# Mutating a nanobody against a Planctomycetota DUF2089 protein

The target is a DUF2089 domain-containing protein from Planctomycetota.

Target sequence, possibly a single domain: MALHPLESLSVEDKEFVLRFVLASGSLKDVAQAYGVSYPTLRTRLDQLIARLNEIAAGRTPDPMAELIASMVDRGQLGTKEAMRLLTTHRQSLAQTKEEQRG

Starting nanobody, numbered sequentially along the chain: QVQLVESGGGLVQAGDSLRLSCAASGRTSDIKSMGWFRQAPGKERERVASIVLFIAIIDYADSVKGRFTISRDNAKRTLYLQMNTLKPEDTAVYYCAALYGREWGYWGQGTQVTVSS

This is the structural model for those sequences.
Amino acid sequence: MALHPLESLSVEDKEFVLRFVLASGSLKDVAQAYGVSYPTLRTRLDQLIARLNEIAAGRTPDPMAELIASMVDRGQLGTKEAMRLLTTHRQSLAQTKEEQRG
Amino acid sequence: QVQLVESGGGLVQAGDSLRLSCAASGRTSDIKSMGWFRQAPGKERERVASIVLFIAIIDYADSVKGRFTISRDNAKRTLYLQMNTLKPEDTAVYYCAALYGREWGYWGQGTQVTVSS
């Protein structure tokens, strides 16, 4: 049968889901247990939700967007720079689709 | 029984960069997070940056966001802090620490960073 959307997640995302569920959905408890701030976890959860929504809708993950997000998470790229890269990337994809149509 | 040894501190001028290293040894398998803390004279110790090892979640203090970068090399069991655009207010003793259970229970001896104007 078709793969469950959770099976499509990376090992790291699966582990985050596990820890979140074991904490009964409390980001506050996860933050305290692992020494990170609530806003940082809120952002990570929002990114996971967006990824799961794309998978559930049948869309292929965007490898460039995932690479950029990973670099931000590791502190290798600033958030402002990441947004500029994502915007340019998505504009390039839209232009490619328009040109193929023509 | 985890031992943490910092290196890379020194005296630099404002605007300079430094890279701190923290070598971890011993039984490191149960460590959940690692981080860098700092303490200026007469101030309380504050968290500068931390990383959750199993899922690579990184958190920075607001005062260093965009200037400092935490990273680690799993093969060498080494934690790094790249400090760019240093300011005199970054002057402090910097400590490497490891989270065991729910407490930052393992600490290095600290390395002095001094930023002159």

All structures and binding effects here are computed predictions, not experimental measurements.

## Variant 1: p.Ile57Pro

The predicted effect of p.Ile57Pro on binding is unfavorable against the reference, the best design so far, which here is the starting nanobody. Ile57, in CDR2, lies against the target's Phe16, Leu41 and Arg44. With proline there, the complex cannot be placed reliably. Losing hydrophobic packing and constraining the backbone are both plausible causes, and Ile57 stays.

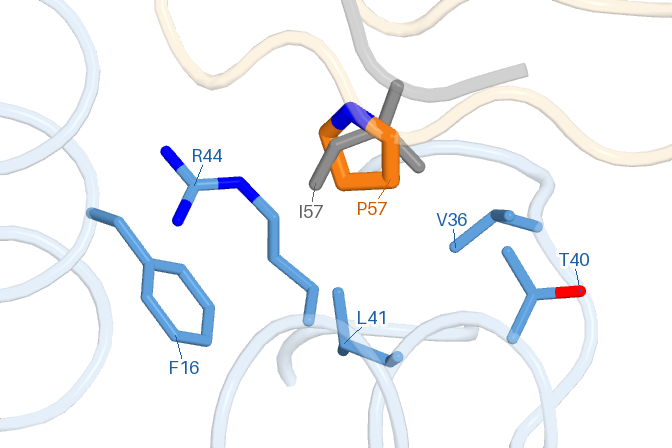
The p.Ile57Pro site, with the old side chain in gray, the new one in orange, and target residues including Phe16, Leu41 and Arg44 in blue. Throughout, dashed lines are the polar contacts of just the one model drawn; a bond that most other predictions lack is treated as absent in the text.

## Variant 2: p.Arg102Ser

Swapped into the reference, p.Arg102Ser leaves predicted binding about where it was. Arg102, in CDR3, rests against the target's Ala33, whereas serine finds no lasting partner. That contact apparently contributes little in this background, and the reference keeps its arginine.

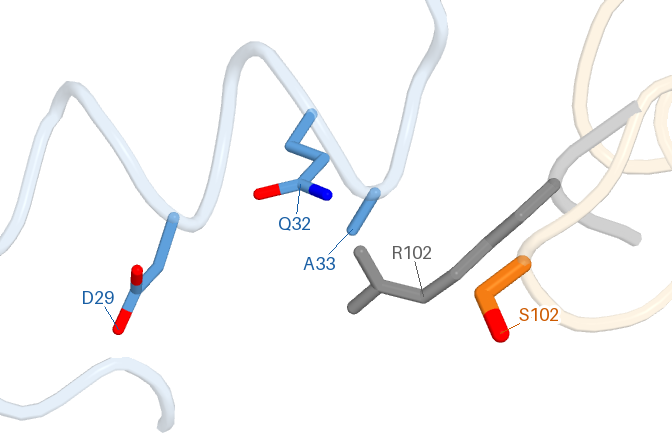
The p.Arg102Ser mutation beside target residues Asp29, Gln32 and Ala33.

## Variant 3: p.Asp59Tyr and p.Leu99Asn

The modelled affinity with p.Asp59Tyr and p.Leu99Asn trails that of the reference. Asp59, in CDR2, touches the target's Val36 and hydrogen-bonds to its Ser37 and Thr40, while Leu99, in CDR3, leans on its Tyr34. The double mutant has no trustworthy pose. Either a bulky ring at a polar site or an amide in place of a hydrophobic contact could be responsible, and neither is kept.

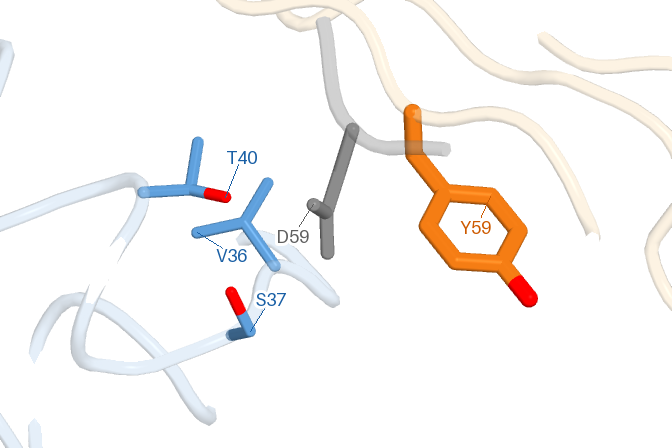
The p.Asp59Tyr mutation with target residues Val36, Ser37 and Thr40.

## Variant 4: p.Val52Ala

Consider p.Val52Ala, which is predicted to help binding. This CDR2 position meets the target's Tyr34 as either valine or alanine, while elsewhere the binder's Arg102 loses touch with target Ala33. No new contact explains the gain, but a lone methyl group may let the tyrosine ring settle more comfortably than a branched side chain does. Ala52 enters the reference.

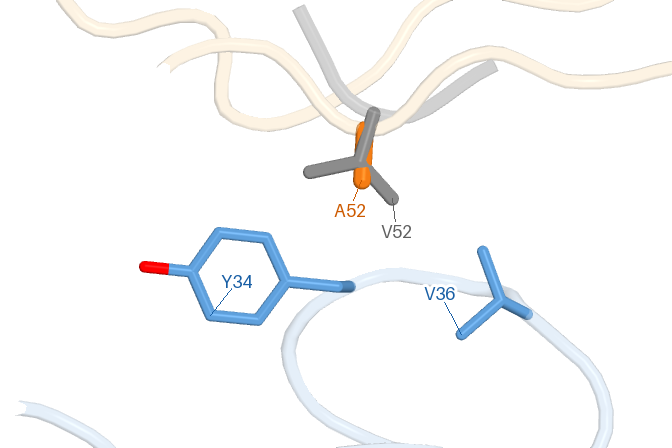
The p.Val52Ala mutation next to target residues Tyr34 and Val36.

## Variant 5: p.Asp59His

For p.Asp59His, the computed effect on binding is roughly null. Histidine gives up the aspartate's hold on target Val36, Ser37 and Thr40. The binder also loses the links from Ser50 and Trp104 to target Gly35, and from Ala56 to target Arg44.

In exchange, its framework Arg47 hydrogen-bonds to the Gly35 backbone and its Phe54 meets target Glu15, although its Lys32 approaches the similarly charged target Arg19. The rearrangement may compensate, but the contacts do not fully explain the tie. Asp59 stays.

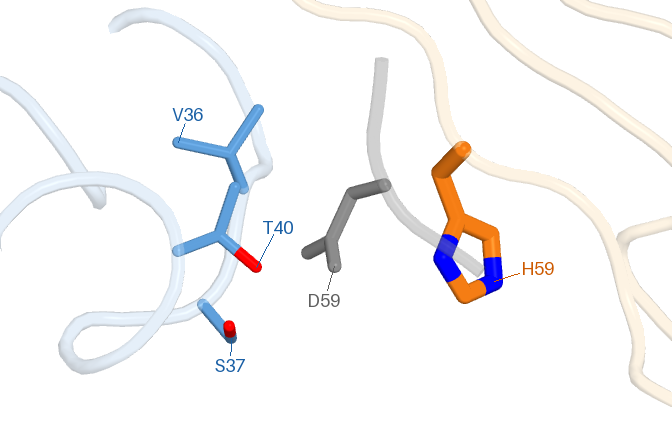
The p.Asp59His mutation with target residues Val36, Ser37 and Thr40.

## Variant 6: p.Phe54Ser

Introduced into the reference, p.Phe54Ser boosts predicted binding. Phe54, in CDR2, only grazes the target's Glu12 and Glu15, and serine brushes those residues and target Tyr34 just as lightly. The contacts say little, but a small hydroxyl group plausibly suits this acidic edge better than a poorly buried aromatic ring. Ser54 is carried forward.

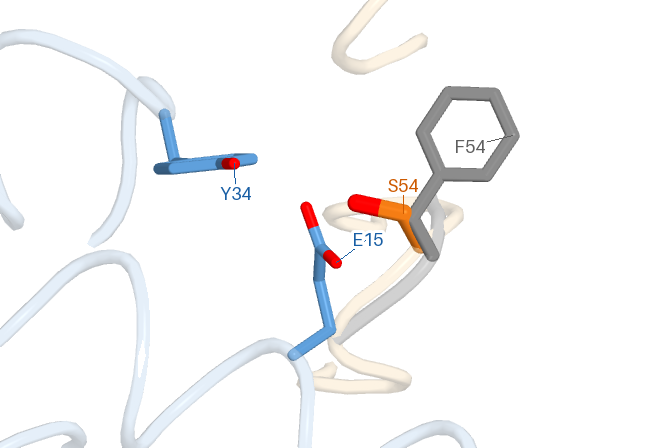
The p.Phe54Ser mutation near target residues Glu15 and Tyr34.

## Variant 7: p.Ala52Gly

The affinity expected with p.Ala52Gly falls below that of the reference. Without the alanine methyl, position 52 hardly reaches the target's Tyr34. The binder's Ser54 and Ile57 gain contacts with target Glu15 and Val36, respectively, and its Lys32 again nears target Arg19. Taken with the valine result, this suggests a space best filled by a methyl group, though glycine may also loosen the loop. Ala52 stays.

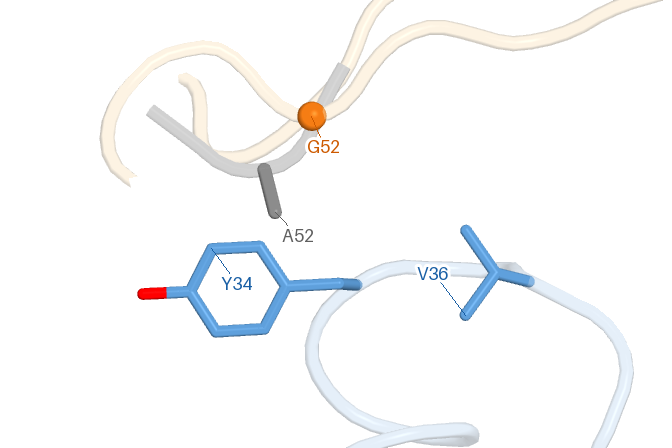
The p.Ala52Gly mutation beside target residues Tyr34 and Val36.

## Variant 8: p.Leu99Trp

Take p.Leu99Trp, which makes little difference to modelled binding. Where leucine contacts only the target's Tyr34, tryptophan spreads from Gln32 to Gly35 and hydrogen-bonds to the backbone of Gln32 and Ala33. The binder's Ser54 and Arg102 also gain hydrogen bonds.

However, its Ser50 loses the bond to target Gly35, its Ile57 leaves target Leu41, and its Asp59 leaves target Val36. The larger ring seems to trade one set of contacts for another, and Leu99 is retained.

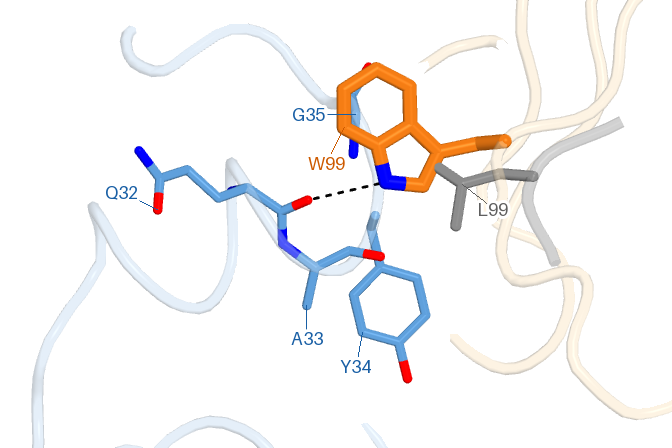
The p.Leu99Trp mutation along target residues Gln32, Ala33, Tyr34 and Gly35.

## Variant 9: p.Lys32Asp

The prediction for p.Lys32Asp is a favorable effect on binding. This CDR1 position touches the target's Tyr34 before and after the charge reversal. The visible gain is at the binder's Arg102, which forms a salt bridge with target Asp29 and returns to Ala33. Since Lys32 approaches target Arg19 in variants 5 and 7, relief of charge repulsion may also contribute. Asp32 joins the reference.

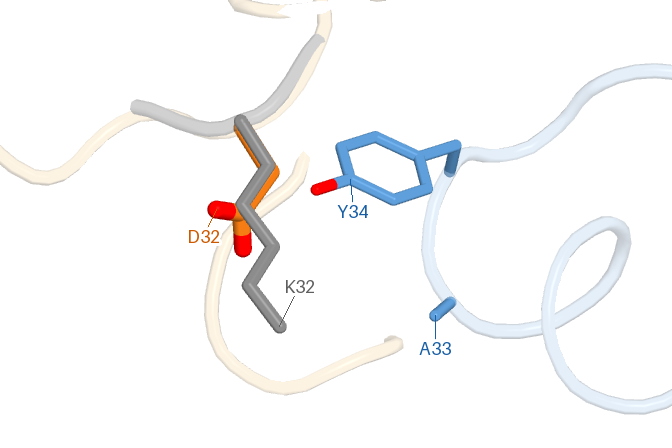
The p.Lys32Asp mutation with target residues Ala33 and Tyr34.

## Variant 10: p.Ile55Met and p.Glu103Lys

Swapped in together, p.Ile55Met and p.Glu103Lys strengthen predicted binding. Met55, in CDR2, preserves isoleucine's contacts with target Glu15, Phe16 and Tyr34, and its backbone still hydrogen-bonds to target Arg44. The longer, flexible side chain also reaches target Arg19, while the neighboring binder Ser54 settles against Glu15.

Position 103, in CDR3, has no persistent target contact with either charge. Methionine is thus the more obvious explanation, but a longer-range effect of lysine cannot be separated from it. Both are carried forward.

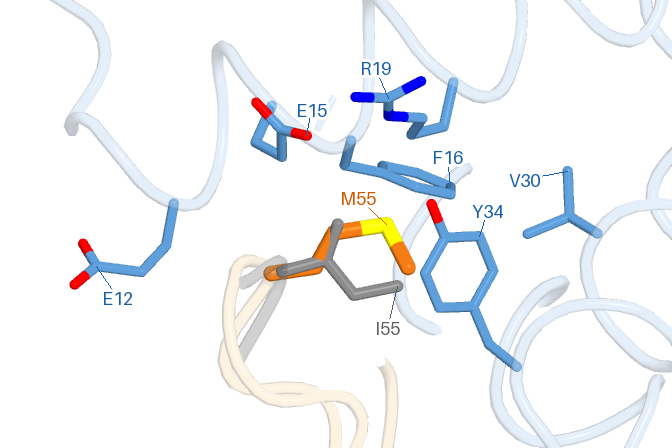
The p.Ile55Met mutation among target residues including Glu15, Phe16, Arg19 and Tyr34.

## Variant 11: p.Ala52Gly

In this newer background, the computed affinity with p.Ala52Gly lags far behind that of the reference. Alanine sits against the target's Tyr34, whereas glycine now holds no stable contact at all. A loss in both backgrounds supports the idea that this methyl group helps seat the tyrosine. Ala52 remains.

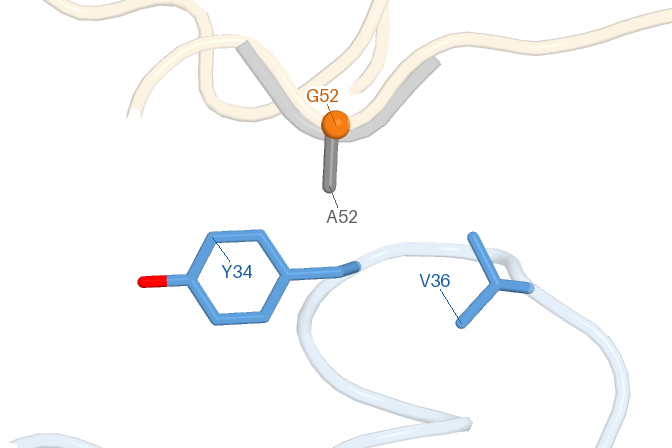
The p.Ala52Gly mutation with target residues Tyr34 and Val36.

## Variant 12: p.Asp32Phe

Turn to p.Asp32Phe, which is expected to hurt binding. Both side chains lie against the target's Tyr34, so the contacts do not account for the difference. With aspartate outperforming both lysine and phenylalanine, its negative charge or smaller size may be what matters. The reference keeps Asp32.

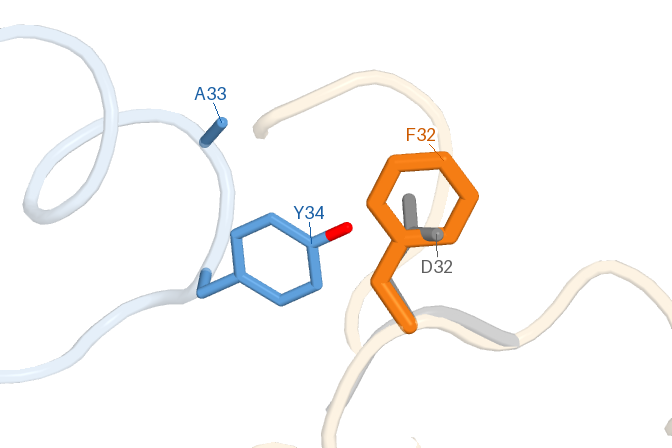
The p.Asp32Phe mutation near target Ala33 and Tyr34, with the old binder superimposed on the new pose.

## Variant 13: p.Asp59Tyr

On its own, p.Asp59Tyr has a strongly unfavorable predicted effect on binding. The aspartate's hydrogen bonds to target Ser37 and Thr40 disappear along with its Val36 contact, and tyrosine forms nothing durable instead. The binder's Ser50 and Trp104 also let go of target Gly35, while its Ile57 picks up target Val36 and its Arg102 bonds to target Gln32.

Histidine is tolerated in an earlier background despite similar losses, so tyrosine's greater bulk may be part of the problem. Asp59 stays.

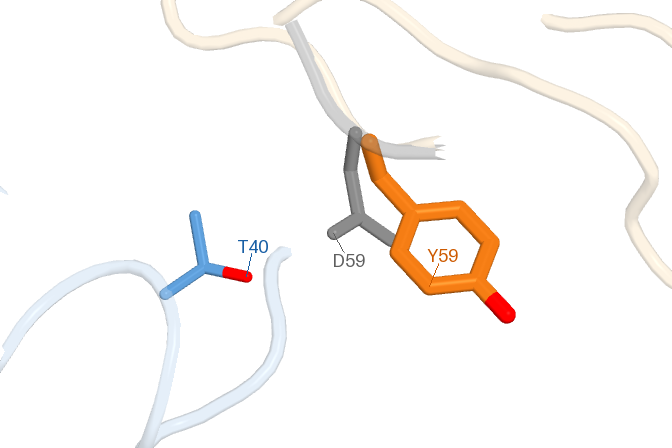
The p.Asp59Tyr mutation beside target Thr40, with the old binder overlaid on the new pose.

## Variant 14: p.Met55Asn

Placed in the reference, p.Met55Asn severely impairs modelled binding. Asparagine keeps the backbone hydrogen bond to target Arg44 and touches the target's Glu12, Glu15 and Tyr34, but no longer reaches its Phe16 or Arg19. The binder's Asp32 also loses Tyr34, and new contacts from its Ile57, Ile58 and Arg102 do not compensate. Isoleucine and methionine both cover Phe16, which suggests that this site needs a sizable nonpolar side chain. Met55 is retained.

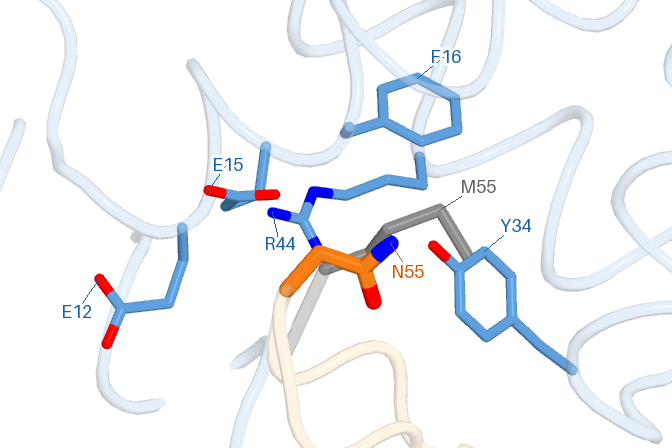
An overlay for p.Met55Asn, showing target residues Glu12, Glu15, Phe16, Tyr34 and Arg44.

## Variant 15: p.Ile58Pro

The predicted affinity with p.Ile58Pro roughly equals that of the reference. Ile58, in CDR2, merely skims the target's Thr40, while proline meets its Arg74. The binder's Ser54 gains a hydrogen bond to target Glu15, and its Trp104 loses target Gly35. Proline is probably tolerated better here than at position 57 because there is little packing to sacrifice. The mutation is not adopted.

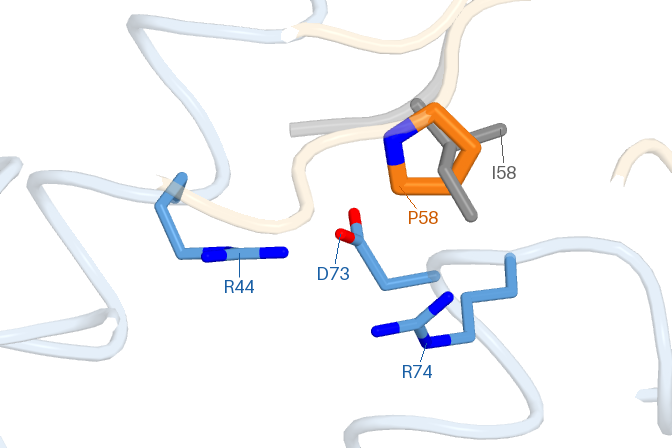
An overlay for p.Ile58Pro, with target residues Arg44, Asp73 and Arg74.

## Variant 16: p.Asp59Phe and p.Arg102Met

Now consider p.Asp59Phe with p.Arg102Met, a pair predicted to hurt binding badly. It removes both the hydrogen bonds to target Ser37 and Thr40 and the salt bridge to target Asp29, and the nanobody docks differently. Its Phe59 now meets target Gln32, while its Met102 lies among target Tyr34, Val36, Arg44 and Asp73 and bonds backbone to backbone with target Val72.

The lost polar interactions may help orient the binder, but the damage cannot be assigned to either mutation alone. Neither is kept.

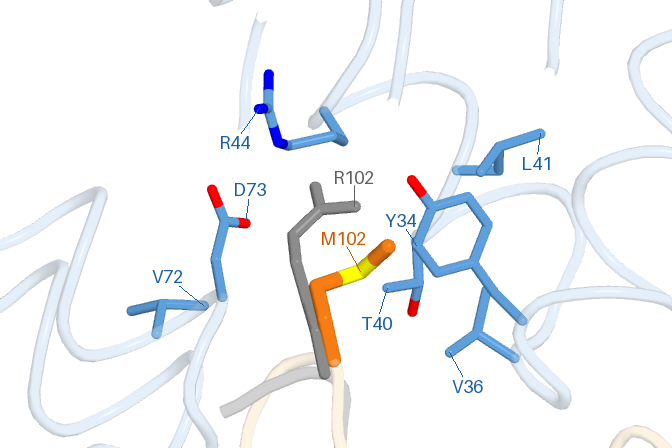
An overlay for p.Arg102Met, with target residues including Tyr34, Val36, Arg44, Val72 and Asp73.

## Variant 17: p.Tyr100Arg

The computed effect of p.Tyr100Arg on binding is essentially neutral. Neither side chain at this CDR3 position engages the target consistently, which probably explains why such a large chemical change matters so little. Tyr100 stays.

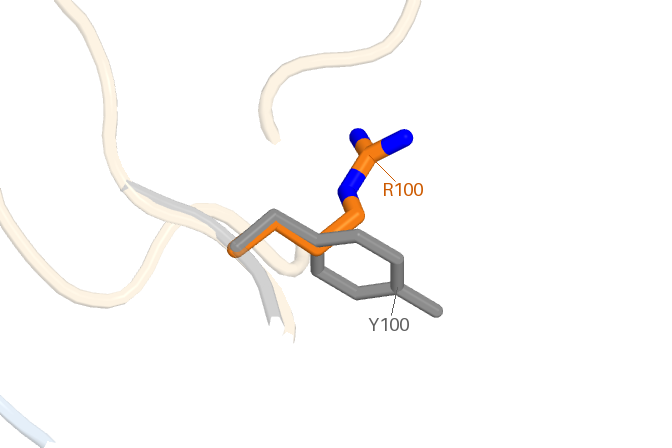
An overlay for p.Tyr100Arg, with no target residue near enough to be drawn.

## Variant 18: p.Ser54Asn and p.Trp104Thr

Introduced together, p.Ser54Asn and p.Trp104Thr sharply weaken predicted binding. Asn54 maintains serine's contact with target Glu15. In CDR3, Thr104 loses the contact that tryptophan makes with target Gly35, and elsewhere the binder's Ile57 slips off target Leu41. A broad indole is well suited to covering a glycine, so its removal is a plausible cause, but neither mutation is tested alone. Both are left behind.

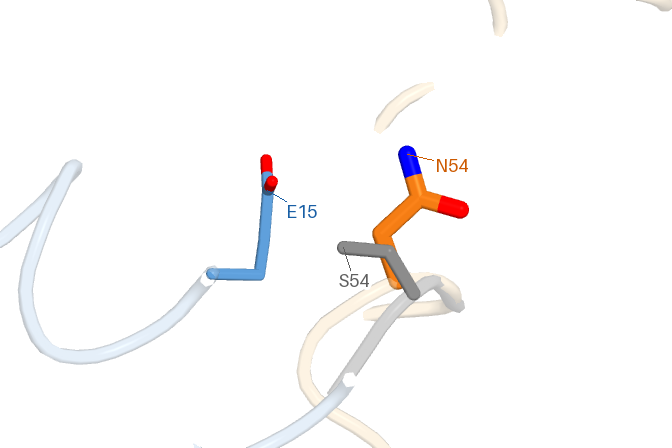
An overlay for p.Ser54Asn, beside target residue Glu15.

## Variant 19: p.Ser50Tyr

The modelled affinity with p.Ser50Tyr falls far short of that of the reference. Ser50, in CDR2, hydrogen-bonds to the backbone of target Gly35. Tyrosine bonds to the backbone of target Tyr34 instead and lies across Tyr34, Gly35 and Val36. Meanwhile, the binder's Asp32 and Ala52 lose Tyr34, and its Ser54 loses target Glu15. The ring appears to wedge neighboring residues away from the target, and Ser50 stays.

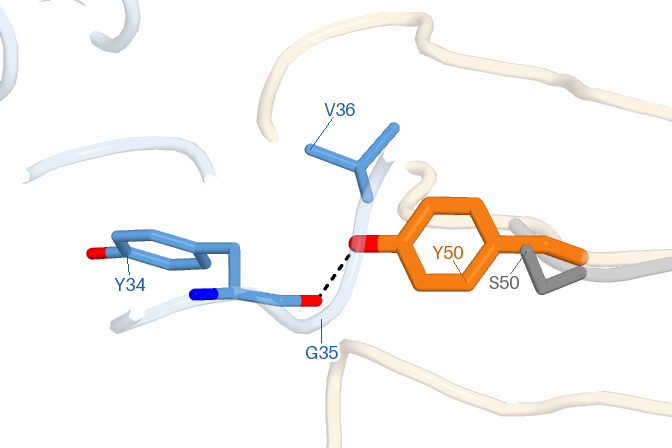
An overlay for p.Ser50Tyr, with target residues Tyr34, Gly35 and Val36.

## The resulting design

The best design overall is variant 10, which carries p.Lys32Asp, p.Val52Ala, p.Phe54Ser, p.Ile55Met and p.Glu103Lys. It is predicted to bind far better than the starting nanobody, and its interface is modelled with confidence.

Final sequence: QVQLVESGGGLVQAGDSLRLSCAASGRTSDIDSMGWFRQAPGKERERVASIALSMAIIDYADSVKGRFTISRDNAKRTLYLQMNTLKPEDTAVYYCAALYGRKWGYWGQGTQVTVSS

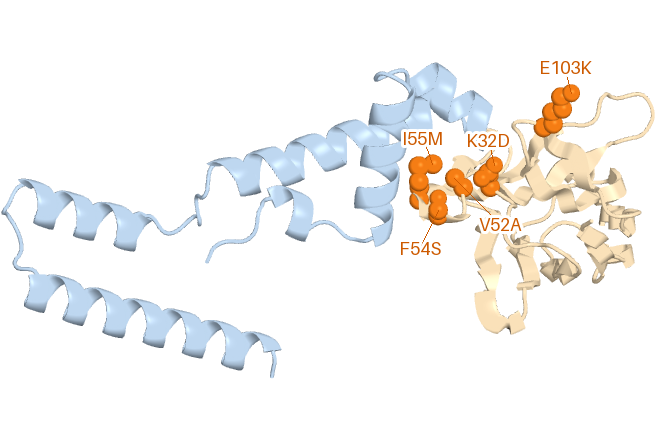
The whole final complex, with the target in pale blue, the binder in pale orange, and side chains that differ from the start as orange spheres.

## What this target wants from a binder

The predictions favor a close fit around the target's loop from Tyr34 to Ser37. The binder's Asp32, Ala52, Met55 and Leu99 surround Tyr34, while its Ser33, Arg47 and Ser50 hydrogen-bond to the loop backbone and its Trp104 covers Gly35. Small side chains do best at positions 50 and 52, namely serine and alanine. Aspartate at 59 supplies hydrogen bonds to target Ser37 and Thr40, although histidine is tolerated in one background.

Against the flanking helices, the predictions favor hydrophobic side chains at binder positions 55 and 57, together covering target Phe16 and Leu41, and serine over phenylalanine at 54, beside target Glu15. Aspartate is preferred at binder position 32, and comes with a salt bridge from the binder's Arg102 to target Asp29.

The changes to avoid, on these predictions, are tyrosine at 50 or 59, glycine at 52, asparagine at 55, proline at 57 and phenylalanine at 32. The substitutions tried singly at 58, 99 and 100 offer no predicted gain. A larger side chain can make new contacts while displacing existing ones, so each mutation needs to be judged across the whole interface.